# Minibinder variants against a Chlorobiaceae DUF4258 protein

The target is a DUF4258 domain-containing protein from Chlorobiaceae.

Target sequence: MLLFSKHLCEMLVQRNIADLWVQQAFNEPDYIESYDDGTRHYLKQIVENENRWLRVVVNIDEIPNKGVTAFFDRRLRGKT

Starting binder sequence: NILEELRKRKKWLADELERVFREVGLLDEEEAKDINIIQLFDFIVMLKMGDSLEELEEDFKGSDFMRKLIKRLKEKAANQ

Folding the sequences together gives this model.
């Protein structure tokens, strides 16, 4: 469903982000944020990784929507 | 050039990249030919979400271009 580039797949490994976590954030987000830059951000708190917030960023200007990046949001660490 | 191609697809990204390149003096079209668009998109999003240049330097240390870009951005910030 959600497609990632080769670069993003490599960065997920470097960032220790499991593919399952990306799918969980995309399919069952805790929050969704929409930005006027054409991106939608899917936020999921990942209990398995110290309750960190995973931000999955999707470009919604394309069909099918394409994954732009995913990272643990440092500004949200420790928040519920 | 690559900025014009980006502007056709996603104007806000092209504008943001053009602004960054002007700030760091990376407007040489030869350097632009080596740009990984998706890598820059990743960087720009993380920066907009609040990551510092120091934090991003670690994430992108595997790219010679990104190391050069971040170094110049840090130098510009230090000279303010």
């Amino acid at each position: 469903m959600l497609l990632f580039s080769k670069h993003l797949c490599e960065m997920l490994v470097q960032r220790n982000i499991a593919d399952l976590w990306v799918q969980q954030a995309f399919n069952e987000p805790d929050y969704i944020e929409s930005y006027d830059d054409g991106t939608r951000h899917y936020l999921k708190q990942i209990v398995e990784n110290e309750n960190r917030w995973l931000r999955v960023v999707v470009n919604i200007d394309e069909i099918p929507n394409k994954g732009v990046t995913a990272f643990f949001d440092r500004r949200l660490r420790g928040k519920t | 050039n690559i900025l014009e191609e980006l502007r056709k697809r996603k104007k806000w990204l092209a504008d943001e990249l053009e602004r960054v390149f002007r700030e760091v003096g990376l407007l040489d079209e030869e350097e632009a030919k080596d740009i990984n668009i998706i890598q820059l998109f990743d960087f720009i999003v993380m920066l907009k979400m609040g990551d510092s240049l120091e934090e991003l330097e670690e994430d992108f240390k595997g790219s010679d271009f990104m190391r050069k870009l971040i170094k110049r951005l840090k130098e510009k910030a230090a000279n303010q």

Every structure here, and every gain, loss or lack of change in binding, is computed rather than measured.

## Binder helix 3 and neighbouring helix 4

Round 1 tests Ile38Asp in binder helix 3, where the isoleucine rests against target Ser5 and His7. Predicted affinity is higher, and this variant becomes the working design. The aspartate keeps both contacts and adds a salt bridge to target Lys66, which probably accounts for the gain.

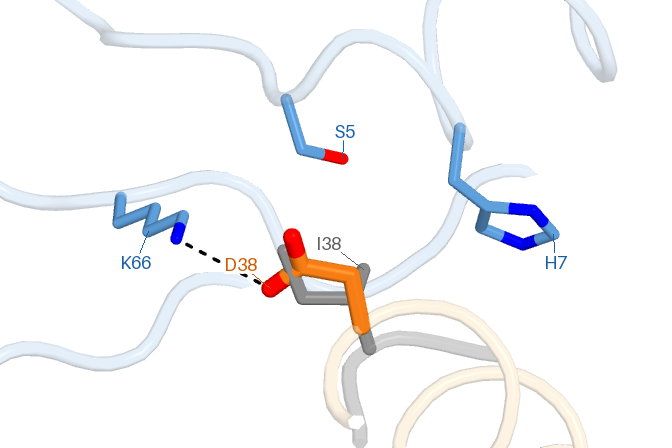
Ile38Asp, with the old side chain in gray, the new one in orange, and target Ser5, His7 and Lys66 in blue. Dashes in these pictures mark polar contacts in a single prediction; the description keeps to bonds found in a majority of the models.

In round 2, Met49Asp replaces a helix 3 methionine lying against target His41, Arg55 and Phe71. Computed binding goes down sharply. No reliable bound structure emerges, but a short, charged side chain plausibly cannot replace methionine's packing on this partly aromatic surface.

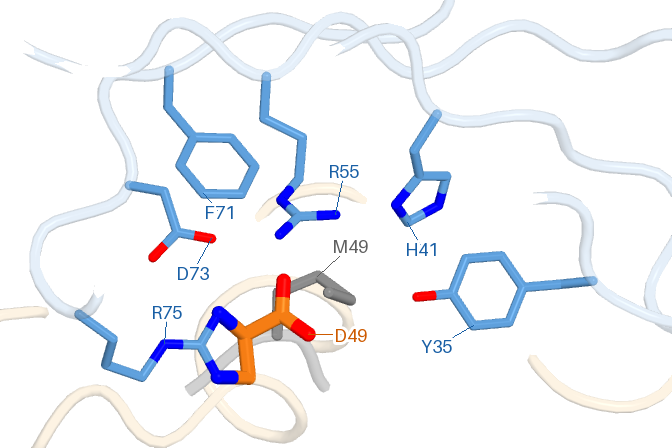
Met49Asp with target Tyr35, His41, Arg55 and Phe71.

Round 3 makes Met46Val, one turn earlier, where methionine touches target Arg15 and Phe71. Predicted affinity is lower. Valine meets target Thr69 and Phe71 but loses Arg15, suggesting that the longer, more flexible methionine spans this site better.

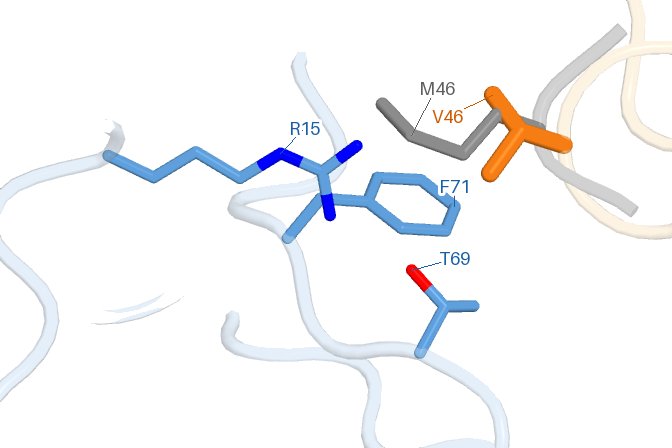
Met46Val with target Arg15, Thr69 and Phe71.

Phe60Leu, in round 4, changes a helix 4 residue that only grazes target His7, Met11 and Arg15. Computed binding goes down. Leucine stays marginally near His7 alone, and binder Val45 and Asp59 each lose a target contact. The larger ring may help position its neighbours.

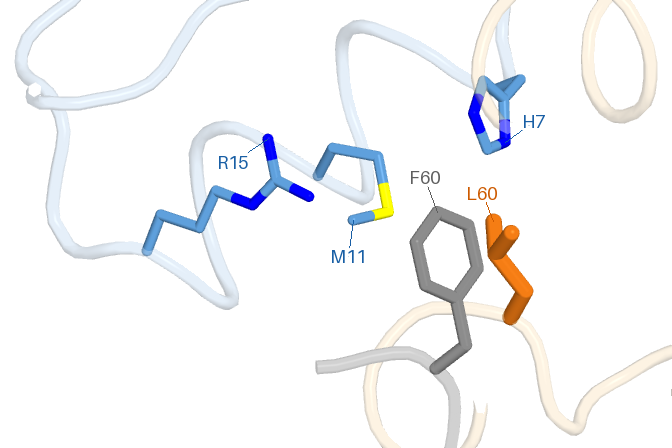
Phe60Leu with target His7, Met11 and Arg15.

Round 5 returns to helix 3 with Gln39His, at a glutamine that leans on target His7. The result is lower predicted affinity. The new histidine keeps that contact and adds a hydrogen bond to His7, so its own contacts do not explain the decline.

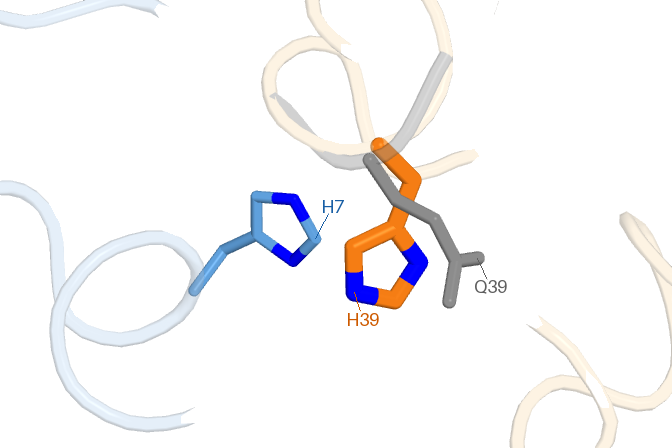
Gln39His beside target His7.

Round 6 introduces Asp42Met. This helix 3 aspartate hydrogen-bonds to target His7 and Thr69 and forms a salt bridge with Arg15. Computed binding goes down. Methionine spreads across target His7, Leu8, Met11, Val68 and Thr69, but the broader packing apparently cannot make up for the lost polar bonds.

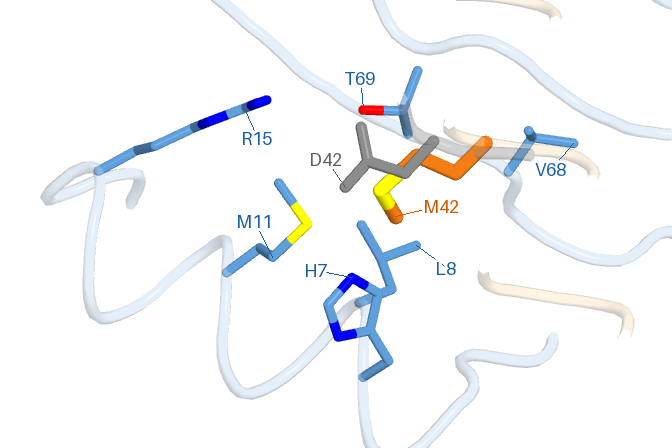
Asp42Met among target His7, Leu8, Met11, Arg15, Val68 and Thr69.

In round 7, Met46Asp alters the methionine that spans target Arg15 and Phe71. Predicted affinity is much lower, and the binder cannot be placed with confidence. Although an acid could in principle pair with Arg15, losing nonpolar contact with Phe71 probably matters more.

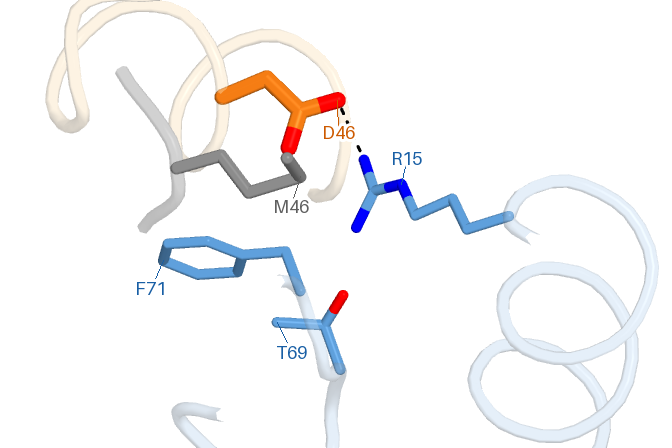
Met46Asp with target Arg15, Thr69 and Phe71.

Round 8 tries Asp42Tyr at the aspartate bonded to target His7, Arg15 and Thr69. Computed binding goes down steeply, leaving no dependable model of the complex. Like methionine, tyrosine lacks the negative charge, and its rigid ring may also crowd the site. The working design still carries only Ile38Asp.

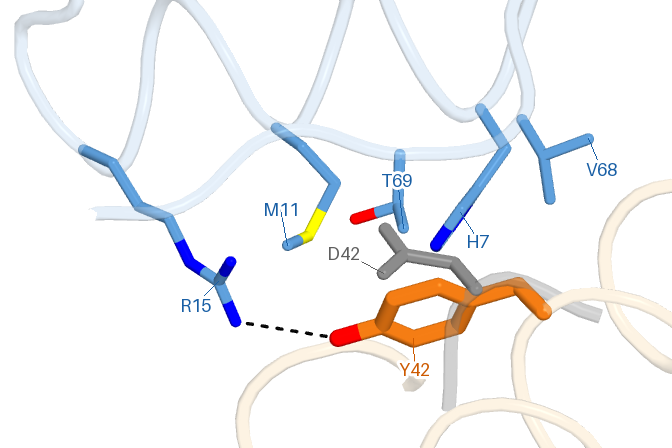
Asp42Tyr with target His7, Arg15 and Thr69.

## The flanks around target Arg74 and Asp37

Round 9 places Glu55Trp in helix 4, where the glutamate lies against target Arg74 and forms a salt bridge with it. Predicted affinity is essentially unchanged, and the mutation is not kept. Tryptophan still contacts Arg74, so ring packing may roughly offset the lost charge pair.

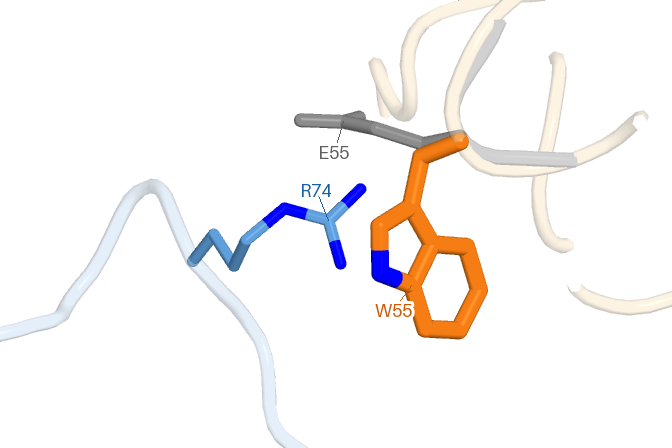
Glu55Trp beside target Arg74.

Round 10 examines Trp12His in helix 2, at a tryptophan resting on target Asp37. Computed binding holds about level, and tryptophan stays. Histidine retains the contact and hydrogen-bonds to the backbone of target Asp36 and Gly38. Such bonds may gain little because they replace bonds to water.

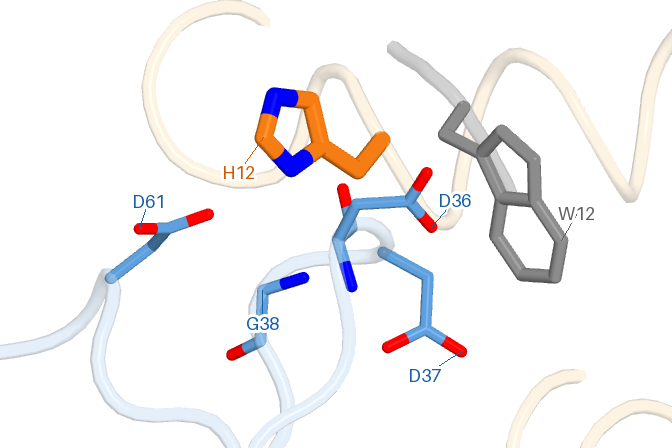
Trp12His with target Asp36, Asp37 and Gly38.

In round 11, Lys10Asn changes the loop between binder helices 1 and 2. The lysine hydrogen-bonds to target Asn59 and the Asp37 backbone, touches Gly38 and forms a salt bridge with Asp61. Predicted affinity is much higher, and the mutation joins the working design. Asparagine gives up the salt bridge but keeps both hydrogen bonds and settles against Asn59 and Asp61. Nearby, binder Arg9 gains a backbone hydrogen bond with target Asn59, and binder Leu13 reaches target Asp37. The shorter side chain probably lets this whole segment sit closer.

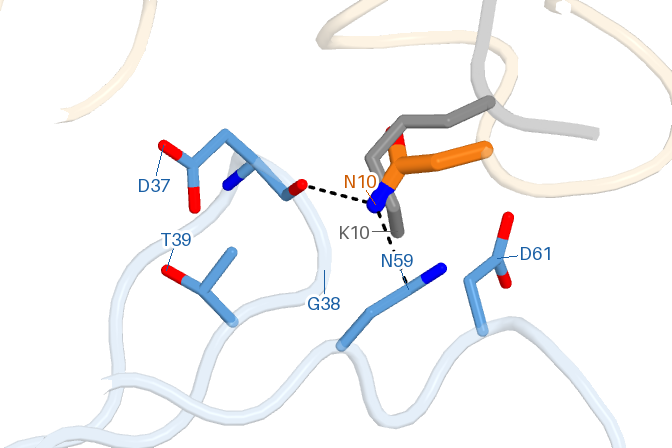
Lys10Asn with target Asp37, Gly38, Asn59 and Asp61.

Round 12 makes Asp51Val in the loop after helix 3, where the aspartate just brushes target Arg74. Computed binding goes up, so valine is carried forward. It contacts target Phe71, probably extending the nonpolar patch that binder Met46 and Met49 form around that ring.

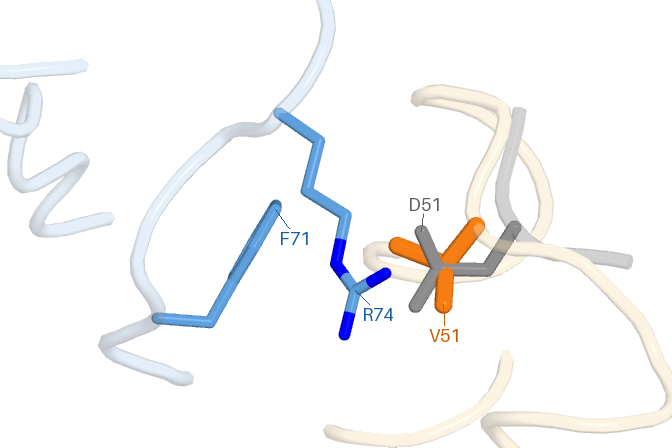
Asp51Val with target Phe71 and Arg74.

Asn10His, in round 13, replaces the loop asparagine that hydrogen-bonds to target Asn59 and the Asp37 backbone. Predicted affinity is far lower. Histidine still touches Asn59 but makes neither bond, and binder Leu13 loses contact with target Asp37. The ring seems unable to adopt the bonding geometry available to both lysine and asparagine.

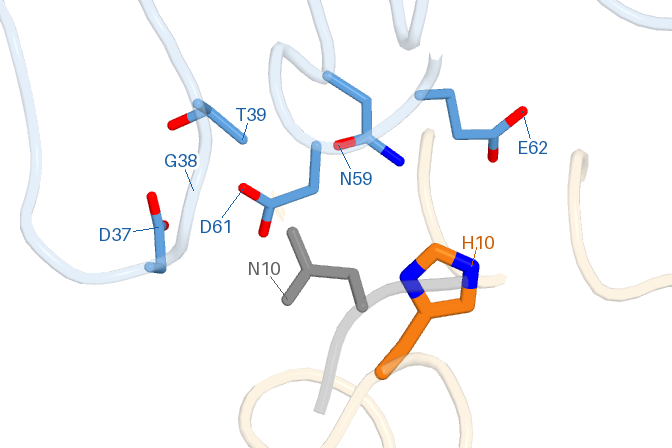
Asn10His with target Asp37, Asn59 and Asp61.

## The patch around target Phe71

Round 14 applies Met46Asp to the current working design, in which the methionine contacts target Arg15, Thr69 and Phe71. Computed binding again goes down heavily, with no trustworthy bound arrangement. The mutations at binder positions 10 and 51 apparently do not relieve the need for nonpolar packing here.

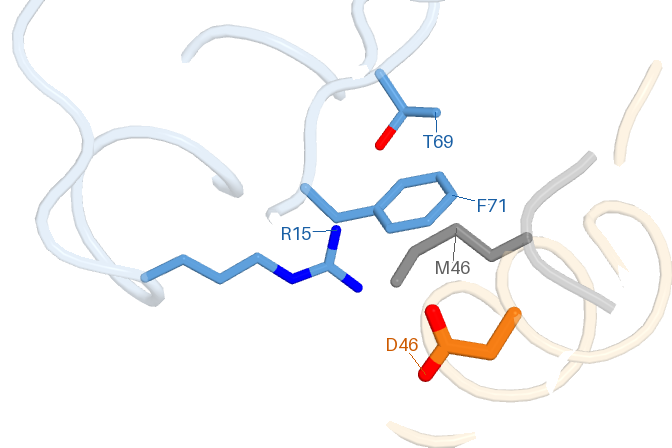
Met46Asp beside target Arg15, Thr69 and Phe71.

Round 15 tests Met49Tyr. The methionine now lies against target Tyr35, His41, Arg55 and Phe71, and its backbone hydrogen-bonds to Arg75. Predicted affinity is about the same, and the mutation is set aside. Tyrosine keeps the Tyr35, His41 and Arg75 contacts, while a new hydrogen bond to target Asp37 may compensate for losing the others.

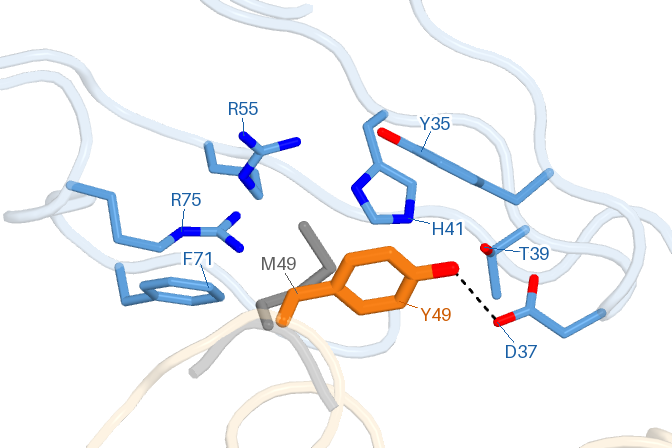
Met49Tyr with target Tyr35, Asp37, His41, Arg55, Phe71 and Arg75.

In round 16, Met49Leu replaces the same methionine amid target Tyr35, His41, Arg55 and Phe71. There is little change in computed binding, so methionine remains. Leucine reproduces its contacts. Together with the tyrosine and aspartate results, this suggests that the position needs uncharged bulk more than one exact shape.

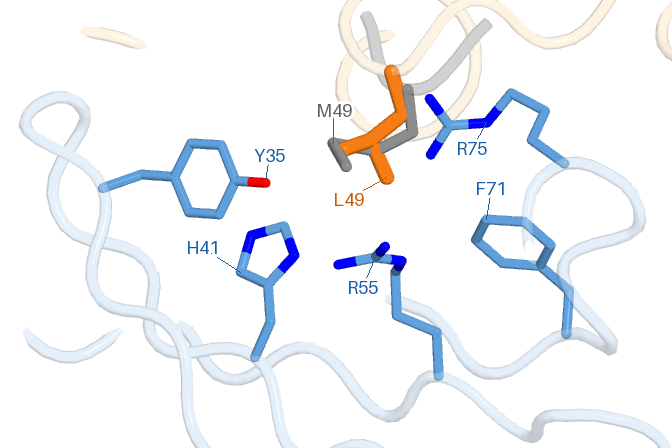
Met49Leu with target Tyr35, His41, Arg55 and Phe71.

## Binder helices 1 and 2 near target Asn59

Round 17 introduces Arg9His in helix 1. The arginine makes a backbone hydrogen bond with target Asn59 and a salt bridge with Glu62, and sits near the like-charged Lys66. Predicted affinity is similar, and arginine is retained. Histidine keeps the backbone bond and hydrogen-bonds to Glu62. Reduced repulsion from Lys66 may balance the lost salt bridge.

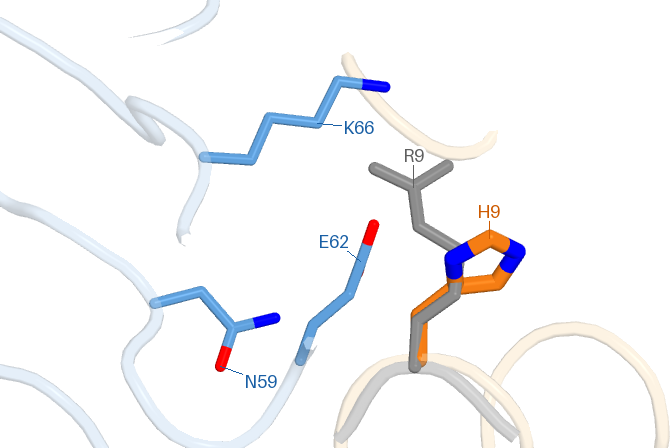
Arg9His with target Asn59, Glu62 and Lys66.

Round 18 makes Leu13Arg in helix 2, where leucine rests on target Asp37. Computed binding goes down substantially. Arginine only skims target Thr39, Asn59 and Val68, while binder Arg9 and Asn10 both lose their hydrogen bonds to Asn59. The long, charged side chain probably unseats the adjacent loop.

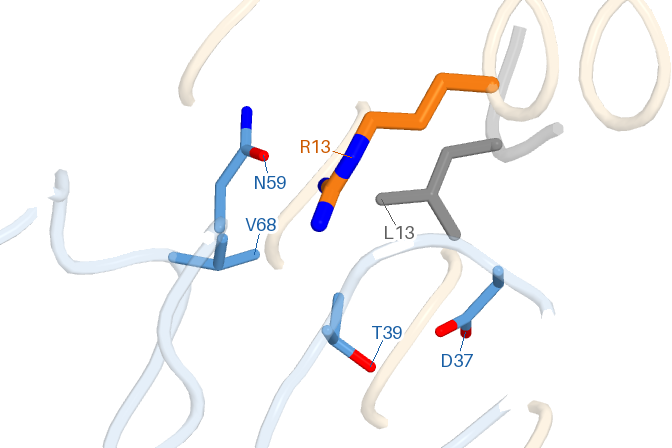
Leu13Arg with target Asp37, Thr39, Asn59 and Val68.

## The interface as a whole

The best design in the series is Lys10Asn+Ile38Asp+Asp51Val, whose predicted affinity is much higher than that of the starting binder.

Final binder sequence: NILEELRKRNKWLADELERVFREVGLLDEEEAKDINIDQLFDFIVMLKMGVSLEELEEDFKGSDFMRKLIKRLKEKAANQ

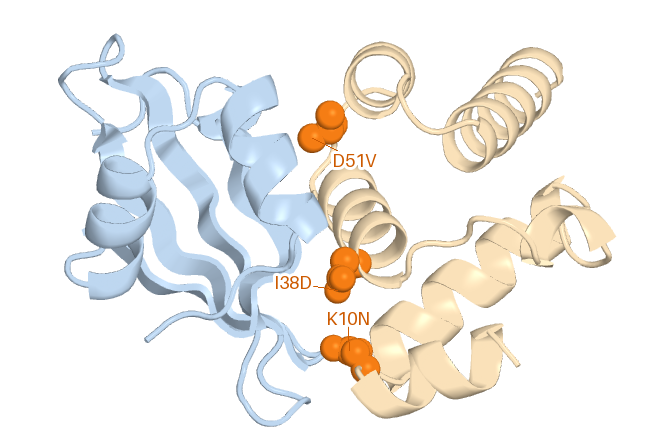
The final complex, with the target in pale blue, the binder in pale orange and the side chains that differ from the start as orange spheres.

The predictions favor a binder whose helix 3 presents acidic residues followed by nonpolar ones. Binder Asp38 and Asp42 pair with target Lys66 and Arg15, respectively, and Asp42 also hydrogen-bonds to target His7 and Thr69. Around target Phe71, they favor a long nonpolar side chain at binder position 46, a bulky uncharged one at 49 and valine at 51. Beside target Asp37 and Asn59, they favor a compact amide at binder position 10, supported by leucine at 13.

Binder positions 9, 12 and 55 tolerate the replacements tried, whereas Gln39 and Phe60 are preferred to histidine and leucine, respectively. The changes most strongly disfavored are aspartate at 46 or 49, tyrosine at 42, histidine at 10 and arginine at 13.